User: An asparagine sits in a loop of the target, Multiubiquitin, amid a site rich in basic side chains.

Target: MSDIGIAEQDRQVRHRYKIIVNTRERTVEDRTLSFAQVVALAFPGAQGGDVVFTVTYHRAVGPQRDGNLSEGGTVTVKNGTIFDVTRTRRS

Starting nanobody: QLQLVESGGGLVQAGGSLRLSCTASGSADWMGWFRQGPGKEREFVAVIDLSDGETYYVDSVKGRFTISRDNAKNTLYLQMNSLKSEDTAVYYCAAFLDSADPAESYWGKGTRVTVSS

Predicted starting complex, target first:
């Protein structure tokens, strides 16, 4: 059997990852999550306005397993990656 | 497929201790404990990476709860000390598998912990 017999992975089955956001289990299909994606998981429907979000992560993939996720940054996740998202009003 | 069976729940006075056990029927990449209190959503408590033993805890249990495992018995433990009334919940064991398939987690039926004052 050649490698061609596995061409069905062309659908590129997205792995599902069980992560934890503000103590709640979430399922994601993207392995790499942006700041905005993580904030949306923590506070669905809360977009823009007078708020500042702070995101920290733990058990991520990469050389830095724990840290802060800045706007414009990304985190590569695995099963059990943990995000803590804090929302603060500016005024 | 993967079966998880919790035990060790019960009634305990505030300040007391309990040890929960979870026996798994097979291998997993991650295991952890979640809990659901009365009228609340299920929440994360603790997780352990079965490859390197790394652990992480929700802040409310840090210093009081310890997650561990017994490789020989394929059993996950949660040692709960200095119990408080807010720890009253059904505690669920969970296991997570890395796979190419969308179904990547398994859950036990839960074991009830009641903390009385």
């Amino acid at each position: 059997m050649s490698d061609i017999g596995i061409a069905e992975q062309d659908r590129q089955v997205r792995h599902r990852y069980k992560i934890i956001v503000n103590t709640r289990e979430r399922t994601v299909e993207d392995r790499t999550l942006s700041f905005a994606q993580v904030v949306a998981l923590a506070f669905p429907g809360a977009q823009g306005g007078d708020v500042v979000f702070t995101v920290t992560y733990h058990r991520a993939v990469g050389p830095q397993r724990d840290g802060n996720l800045s706007e414009g940054g990304t985190v590569t996740v695995k099963n059990g990656t943990i995000f803590d998202v804090t929302r603060t009003r500016r005024s | 497929q993967l079966q998880l069976v919790e035990s060790g729940g019960g009634l305990v006075q505030a300040g007391g201790s309990l040890r929960l056990s979870c026996t798994a029927s097979g291998s997993a990449d991650w295991m952890g404990w979640f809990r659901q209190g009365p009228g609340k959503e299920r929440e994360f408590v603790a997780v352990i990476d079965l490859s390197d033993g790394e652990t992480y805890y929700v802040d409310s249990v840090k210093g009081r709860f310890t997650i561990s495992r017994d490789n020989a018995k394929n059993t996950l433990y949660l040692q709960m000390n200095s119990l408080k009334s807010e720890d009253t919940a059904v505690y669920y064991c969970a296991a997570f598998l890395d796979s190419a398939d969308p179904a990547e987690s398994y859950w036990g039926k839960g074991t009830r912990v009641t903390v009385s004052s």

How do they meet?

Model: That asparagine, target N79, touches binder W30, F96 and L97. Binder F34 and F44 cover target I20, while binder acids pair with target R24, R59 and R65. Numbering is sequential along each chain, with no antibody scheme. All structures and outcomes here are computed predictions, untested by experiment.

User: Is Y to V at binder position 56 worth pursuing?

Model: No, it is predicted to bind worse. Y56 rests against target H58 and I82 and hydrogen-bonds to target D84. Valine yields no reliable pose, plausibly because it lacks that reach and hydroxyl. The start remains the incumbent, the design each round builds on.

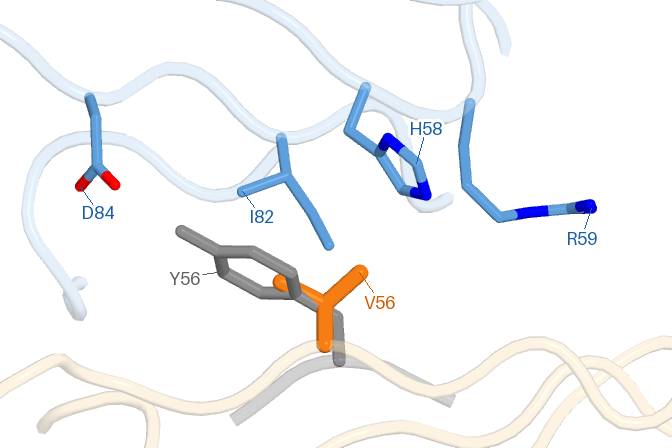
Y to V at position 56 near target H58, R59, I82 and D84, with the old side chain gray, the new orange and target residues blue. The close-ups each come from a single predicted structure, whose polar contacts are dashed; the text goes by what most predictions agree on, which may be fewer bonds.

User: Rate F to G at position 96 with E to P at position 104.

Model: Very harmful, the prediction says. F96 lies against target K18 and N79, while E104 grazes the latter. The variant has no trustworthy placement. Lost packing or altered loop shape could be responsible.

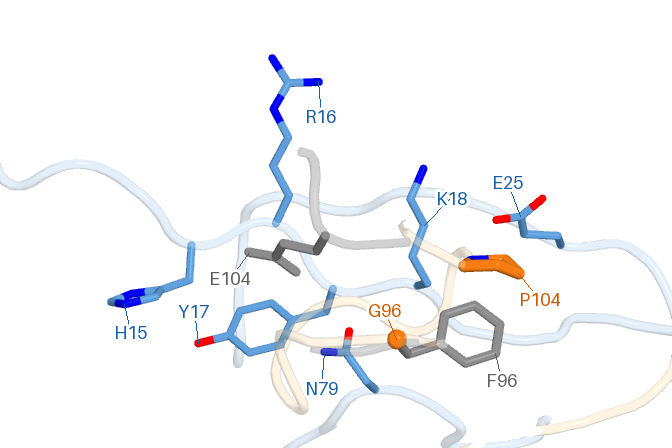
Changes at 96 and 104, overlaid on the earlier pose, near target K18 and N79.

User: Does L to I at position 97 with S to G at position 99 count as a gain?

Model: No, predicted binding is neutral, so neither stays. Isoleucine preserves leucine's backbone hydrogen bond to target N79, and glycine gives up only a faint contact with target H15.

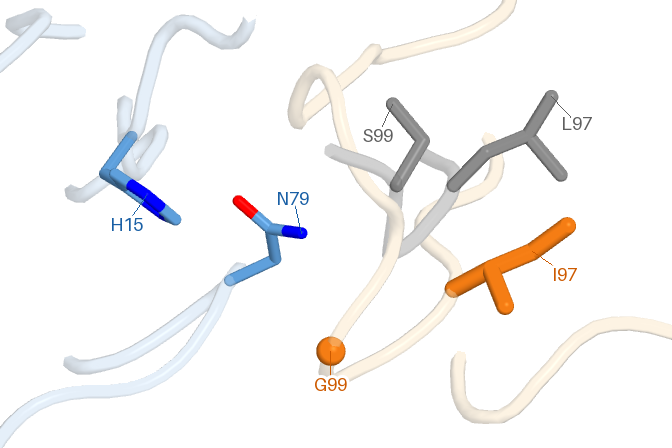
Changes at 97 and 99 beside target H15 and N79.

User: Does binding rise after F to Q at position 96?

Model: No, it is expected to stay flat, and F96 remains. Glutamine also lies against target K18 and N79, suggesting that an aromatic ring is unnecessary here. Target E25 trades binder R42 and W107 for S105.

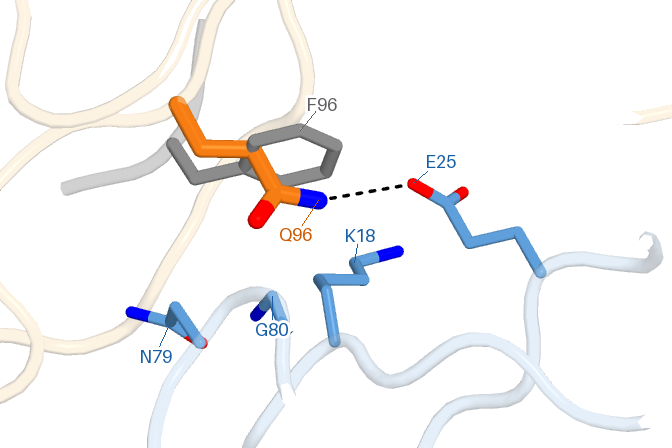
F to Q at position 96 with target K18, E25, N79 and G80.

User: Does E to D at position 104 bind more tightly than the incumbent?

Model: No, computed binding is essentially unchanged. The shorter acid loses a marginal touch on target N79, and binder E54 loses a backbone hydrogen bond to target R59, apparently at little cost.

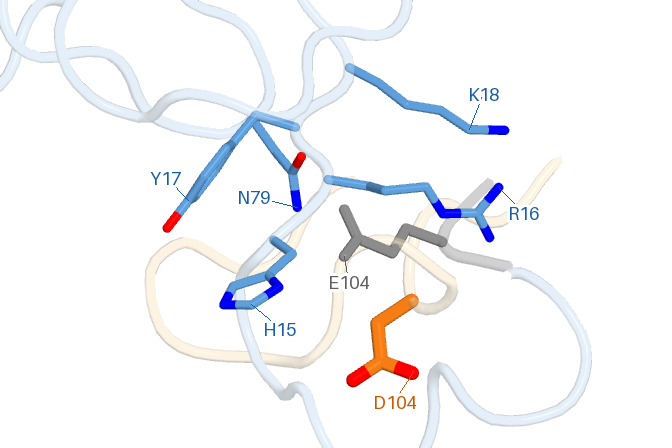
E to D at position 104 near target H15 through K18 and N79.

User: Is L to F at position 97 an improvement or a regression?

Model: A large predicted improvement, making this the incumbent. Position 97 keeps the same backbone bond to target N79, so its own contacts don't explain the gain. Neighboring D98 gains packing and a salt bridge with target K78, so the ring may help arrange the binder's loop.

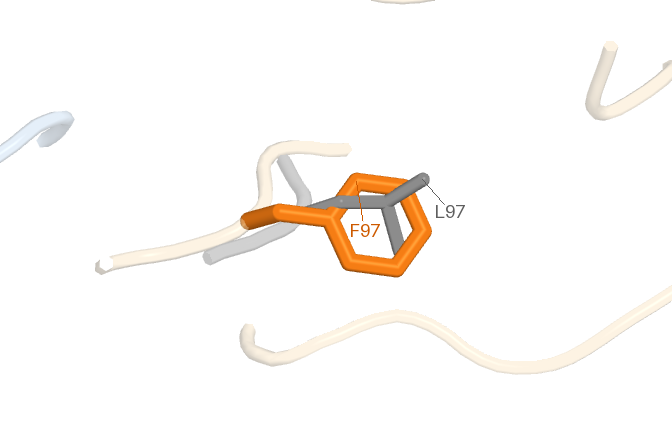
L to F at position 97, with the old binder overlaid on the new pose.

User: Is D to E at position 98 with A to L at position 100 worth pursuing?

Model: No, modelled binding is far worse. E98 still touches target K78 but lacks aspartate's salt bridges to target R59 and K78. L100 loses alanine's backbone bond to target N79. Either larger residue might distort the loop.

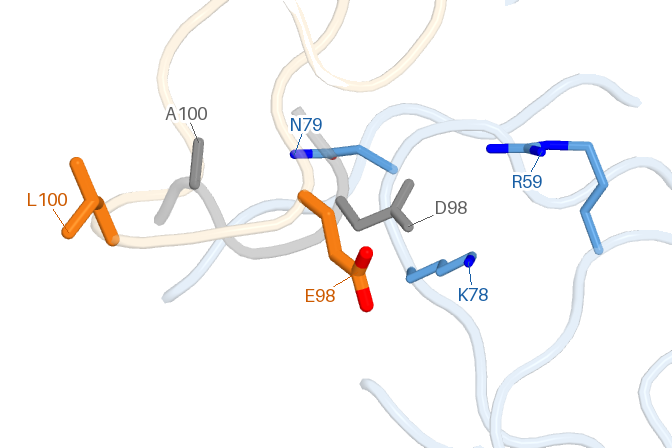
Changes at 98 and 100 with target R59, K78 and N79.

User: Rate Y to H at position 56 with A to Y at position 103.

Model: Harmful, by the prediction. Histidine retains packing against target H58 and I82 but loses hydrogen bonds to target H58 and D84. A103 pairs backbones with target R16 and nestles against target Y17 and K18, whereas bulky Y103 only skims that arginine. Either loss could matter.

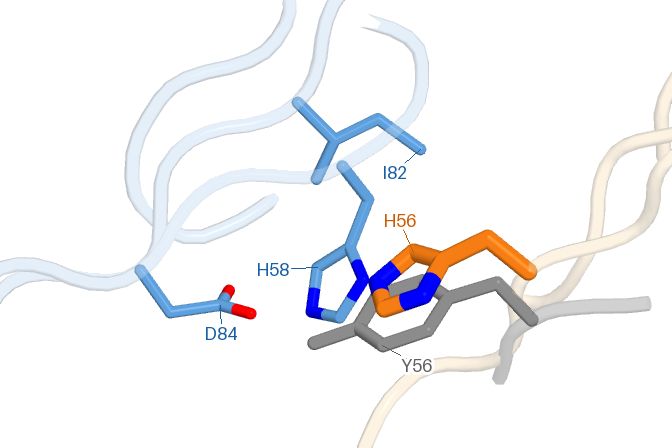
Y to H at position 56 with target H58, I82 and D84.

User: Should P to Y at position 102 be considered a gain?

Model: No, it is predicted to lose much binding. Proline brushes target R16, and tyrosine brushes target R14 and R16, which explains little. Binder F34, V58 and D98 lose packing, hinting at a wider shift.

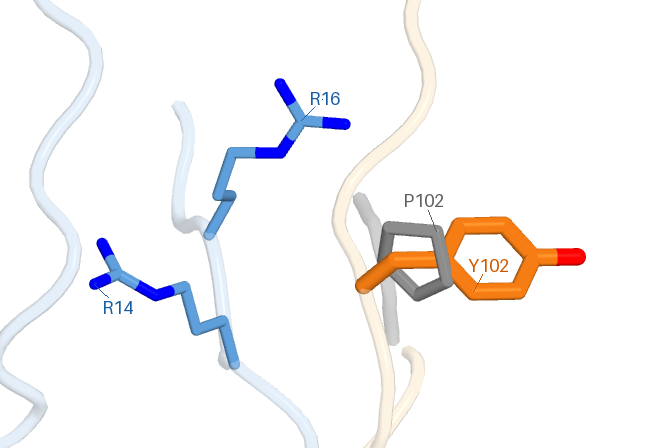
P to Y at position 102 beside target R14 and R16.

User: Determine whether binding rises after A to G at position 100.

Model: No, computed binding stays flat, and alanine remains. The backbone bond to target N79 survives, so the methyl seems dispensable, although binder D101 and A103 lose hydrogen bonds.

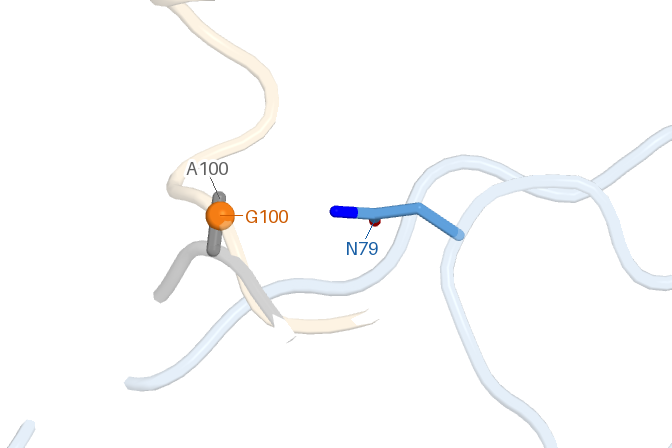
A to G at position 100 beside target N79.

User: Does F to R at position 97 with A to V at position 100 tighten binding?

Model: No, predicted binding is far weaker. Both original residues bond to target N79 through their backbones, and the variant finds no dependable pose. Added positive charge near a basic surface, or valine's branching, might upset the loop.

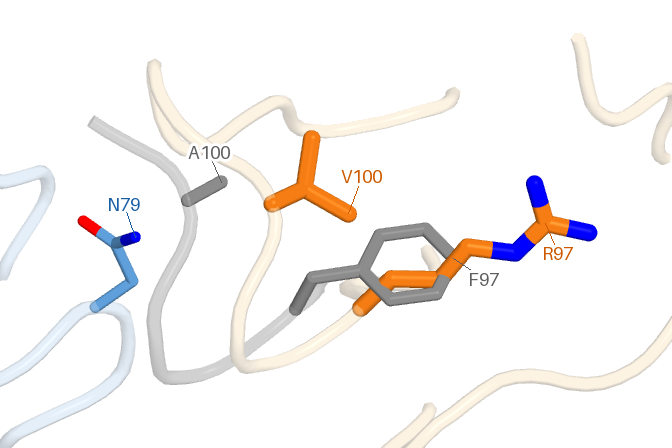
Changes at 97 and 100, overlaid on the earlier pose, near target N79.

User: Is Y to W at position 56 an improvement or a regression?

Model: A large modelled regression. Tyrosine's fit against target H58, I82 and D84 gives way to an uncertain pose. With smaller valine also faring poorly, this spot seems to suit tyrosine's size and hydroxyl.

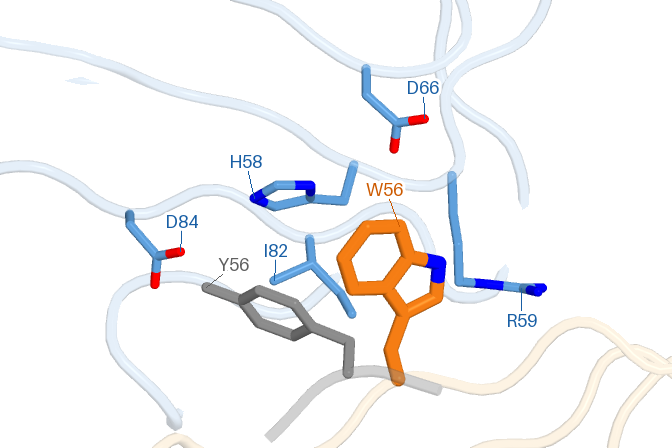
Y to W at position 56 near target H58, I82 and D84.

User: Is P to N at position 102 worth pursuing?

Model: No, it is expected to bind worse. Where proline grazes target R16, asparagine makes a backbone bond to target N79, but binder A103 loses its hold on target R16 and Y17. Both replacements at 102 suggest that proline's rigidity supports the loop.

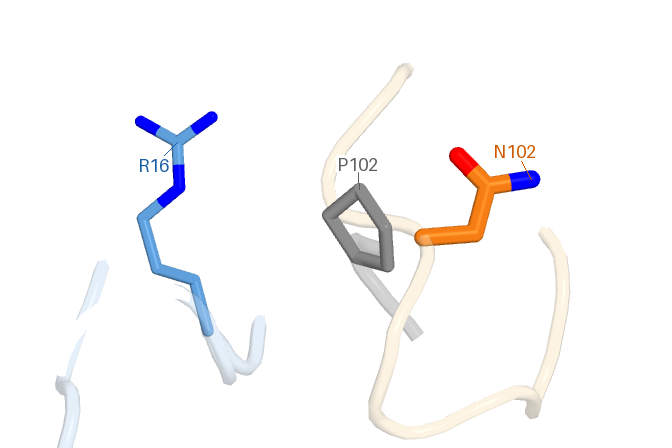
P to N at position 102 beside target R16.

User: Rate D to S at position 98 with P to Y at position 102.

Model: Very harmful in the prediction. Uncharged serine forfeits the salt bridges to target R59 and K78, while tyrosine, like proline, hardly meets target R16. Y102 alone already fares far worse, so this round leaves serine's share unknown.

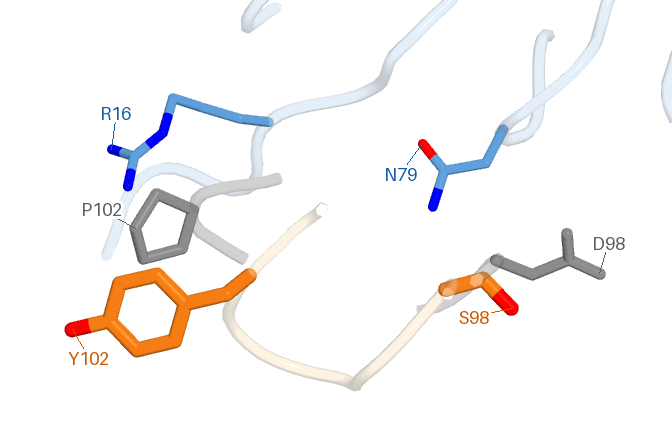
Changes at 98 and 102 near target R16 and N79, with the old binder overlaid on the new pose.

User: Does E to S at position 54 with S to T at position 105 count as a gain?

Model: Yes, it gains predicted binding and becomes the incumbent. E54 sits near the like charge of target D66, whereas serine makes no lasting contact. S105 only grazes target K18, whereas threonine hydrogen-bonds to target E25, which loses binder F34 and R42. Reduced repulsion, the new bond or both may help.

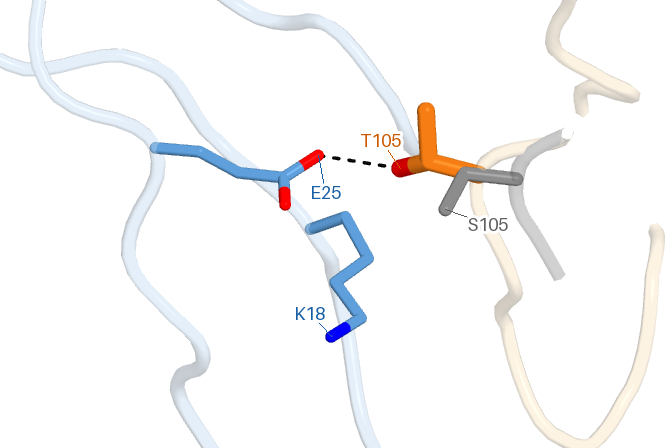
S to T at position 105 with target K18 and E25.

User: Does binding rise after W to L at position 30?

Model: Yes, computed binding rises, and the change is kept. Leucine retains packing against target R59 and G80 but gives up tryptophan's contacts with target N79. Binder D98 now pairs backbones with that asparagine, and D101 settles against target H15 and Y17. The smaller side chain may let their loop seat more closely.

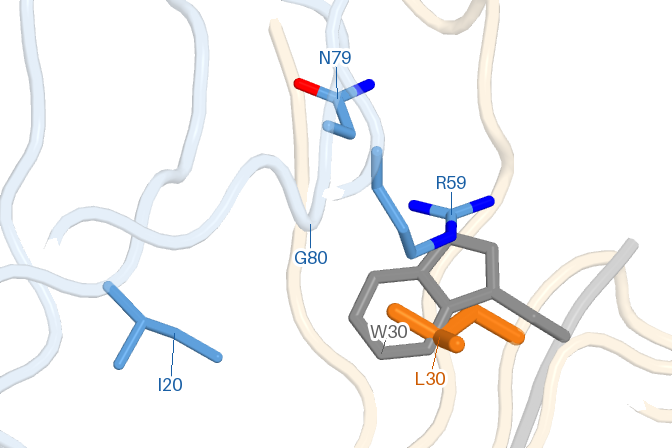
W to L at position 30 with target I20, R59, N79 and G80.

User: Which design is best overall?

Model: The one carrying L30, S54, F97 and T105, predicted to bind far better than the start, with a confidently modelled interface.

Its sequence: QLQLVESGGGLVQAGGSLRLSCTASGSADLMGWFRQGPGKEREFVAVIDLSDGSTYYVDSVKGRFTISRDNAKNTLYLQMNSLKSEDTAVYYCAAFFDSADPAETYWGKGTRVTVSS

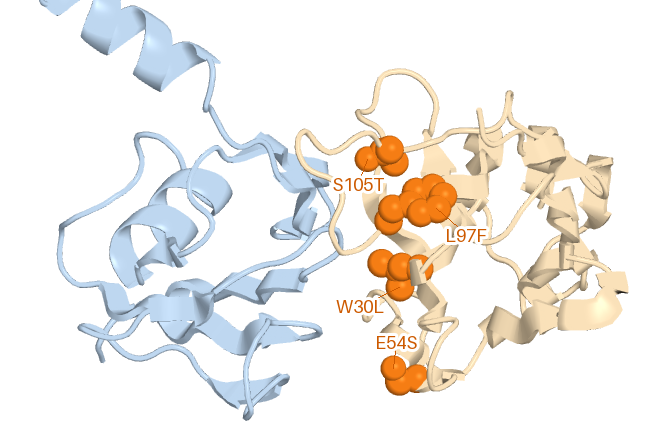
The final complex, with the target pale blue, the binder pale orange and side chains differing from the start as orange spheres.

User: What does this target want from a binder?

Model: The predictions favor a loop whose backbone bonds to target N79 through binder positions 97, 98 and 100, with phenylalanine at 97 and proline at 102 apparently shaping it. Binder acids at 41, 49, 52 and 98 meet the target's basic residues, while F34 and F44 cover target I20. Tyrosine is preferred at 56 and leucine over tryptophan at 30, with serine at 54 and threonine at 105 favored as a pair. Position 96 accepts phenylalanine or glutamine, and 100 alanine or glycine.

They argue against replacing Y56 or P102. More tentatively, because these changes come only in pairs, they disfavor bulk at 100 or 103, replacing D98, arginine at 97, glycine at 96 and proline at 104.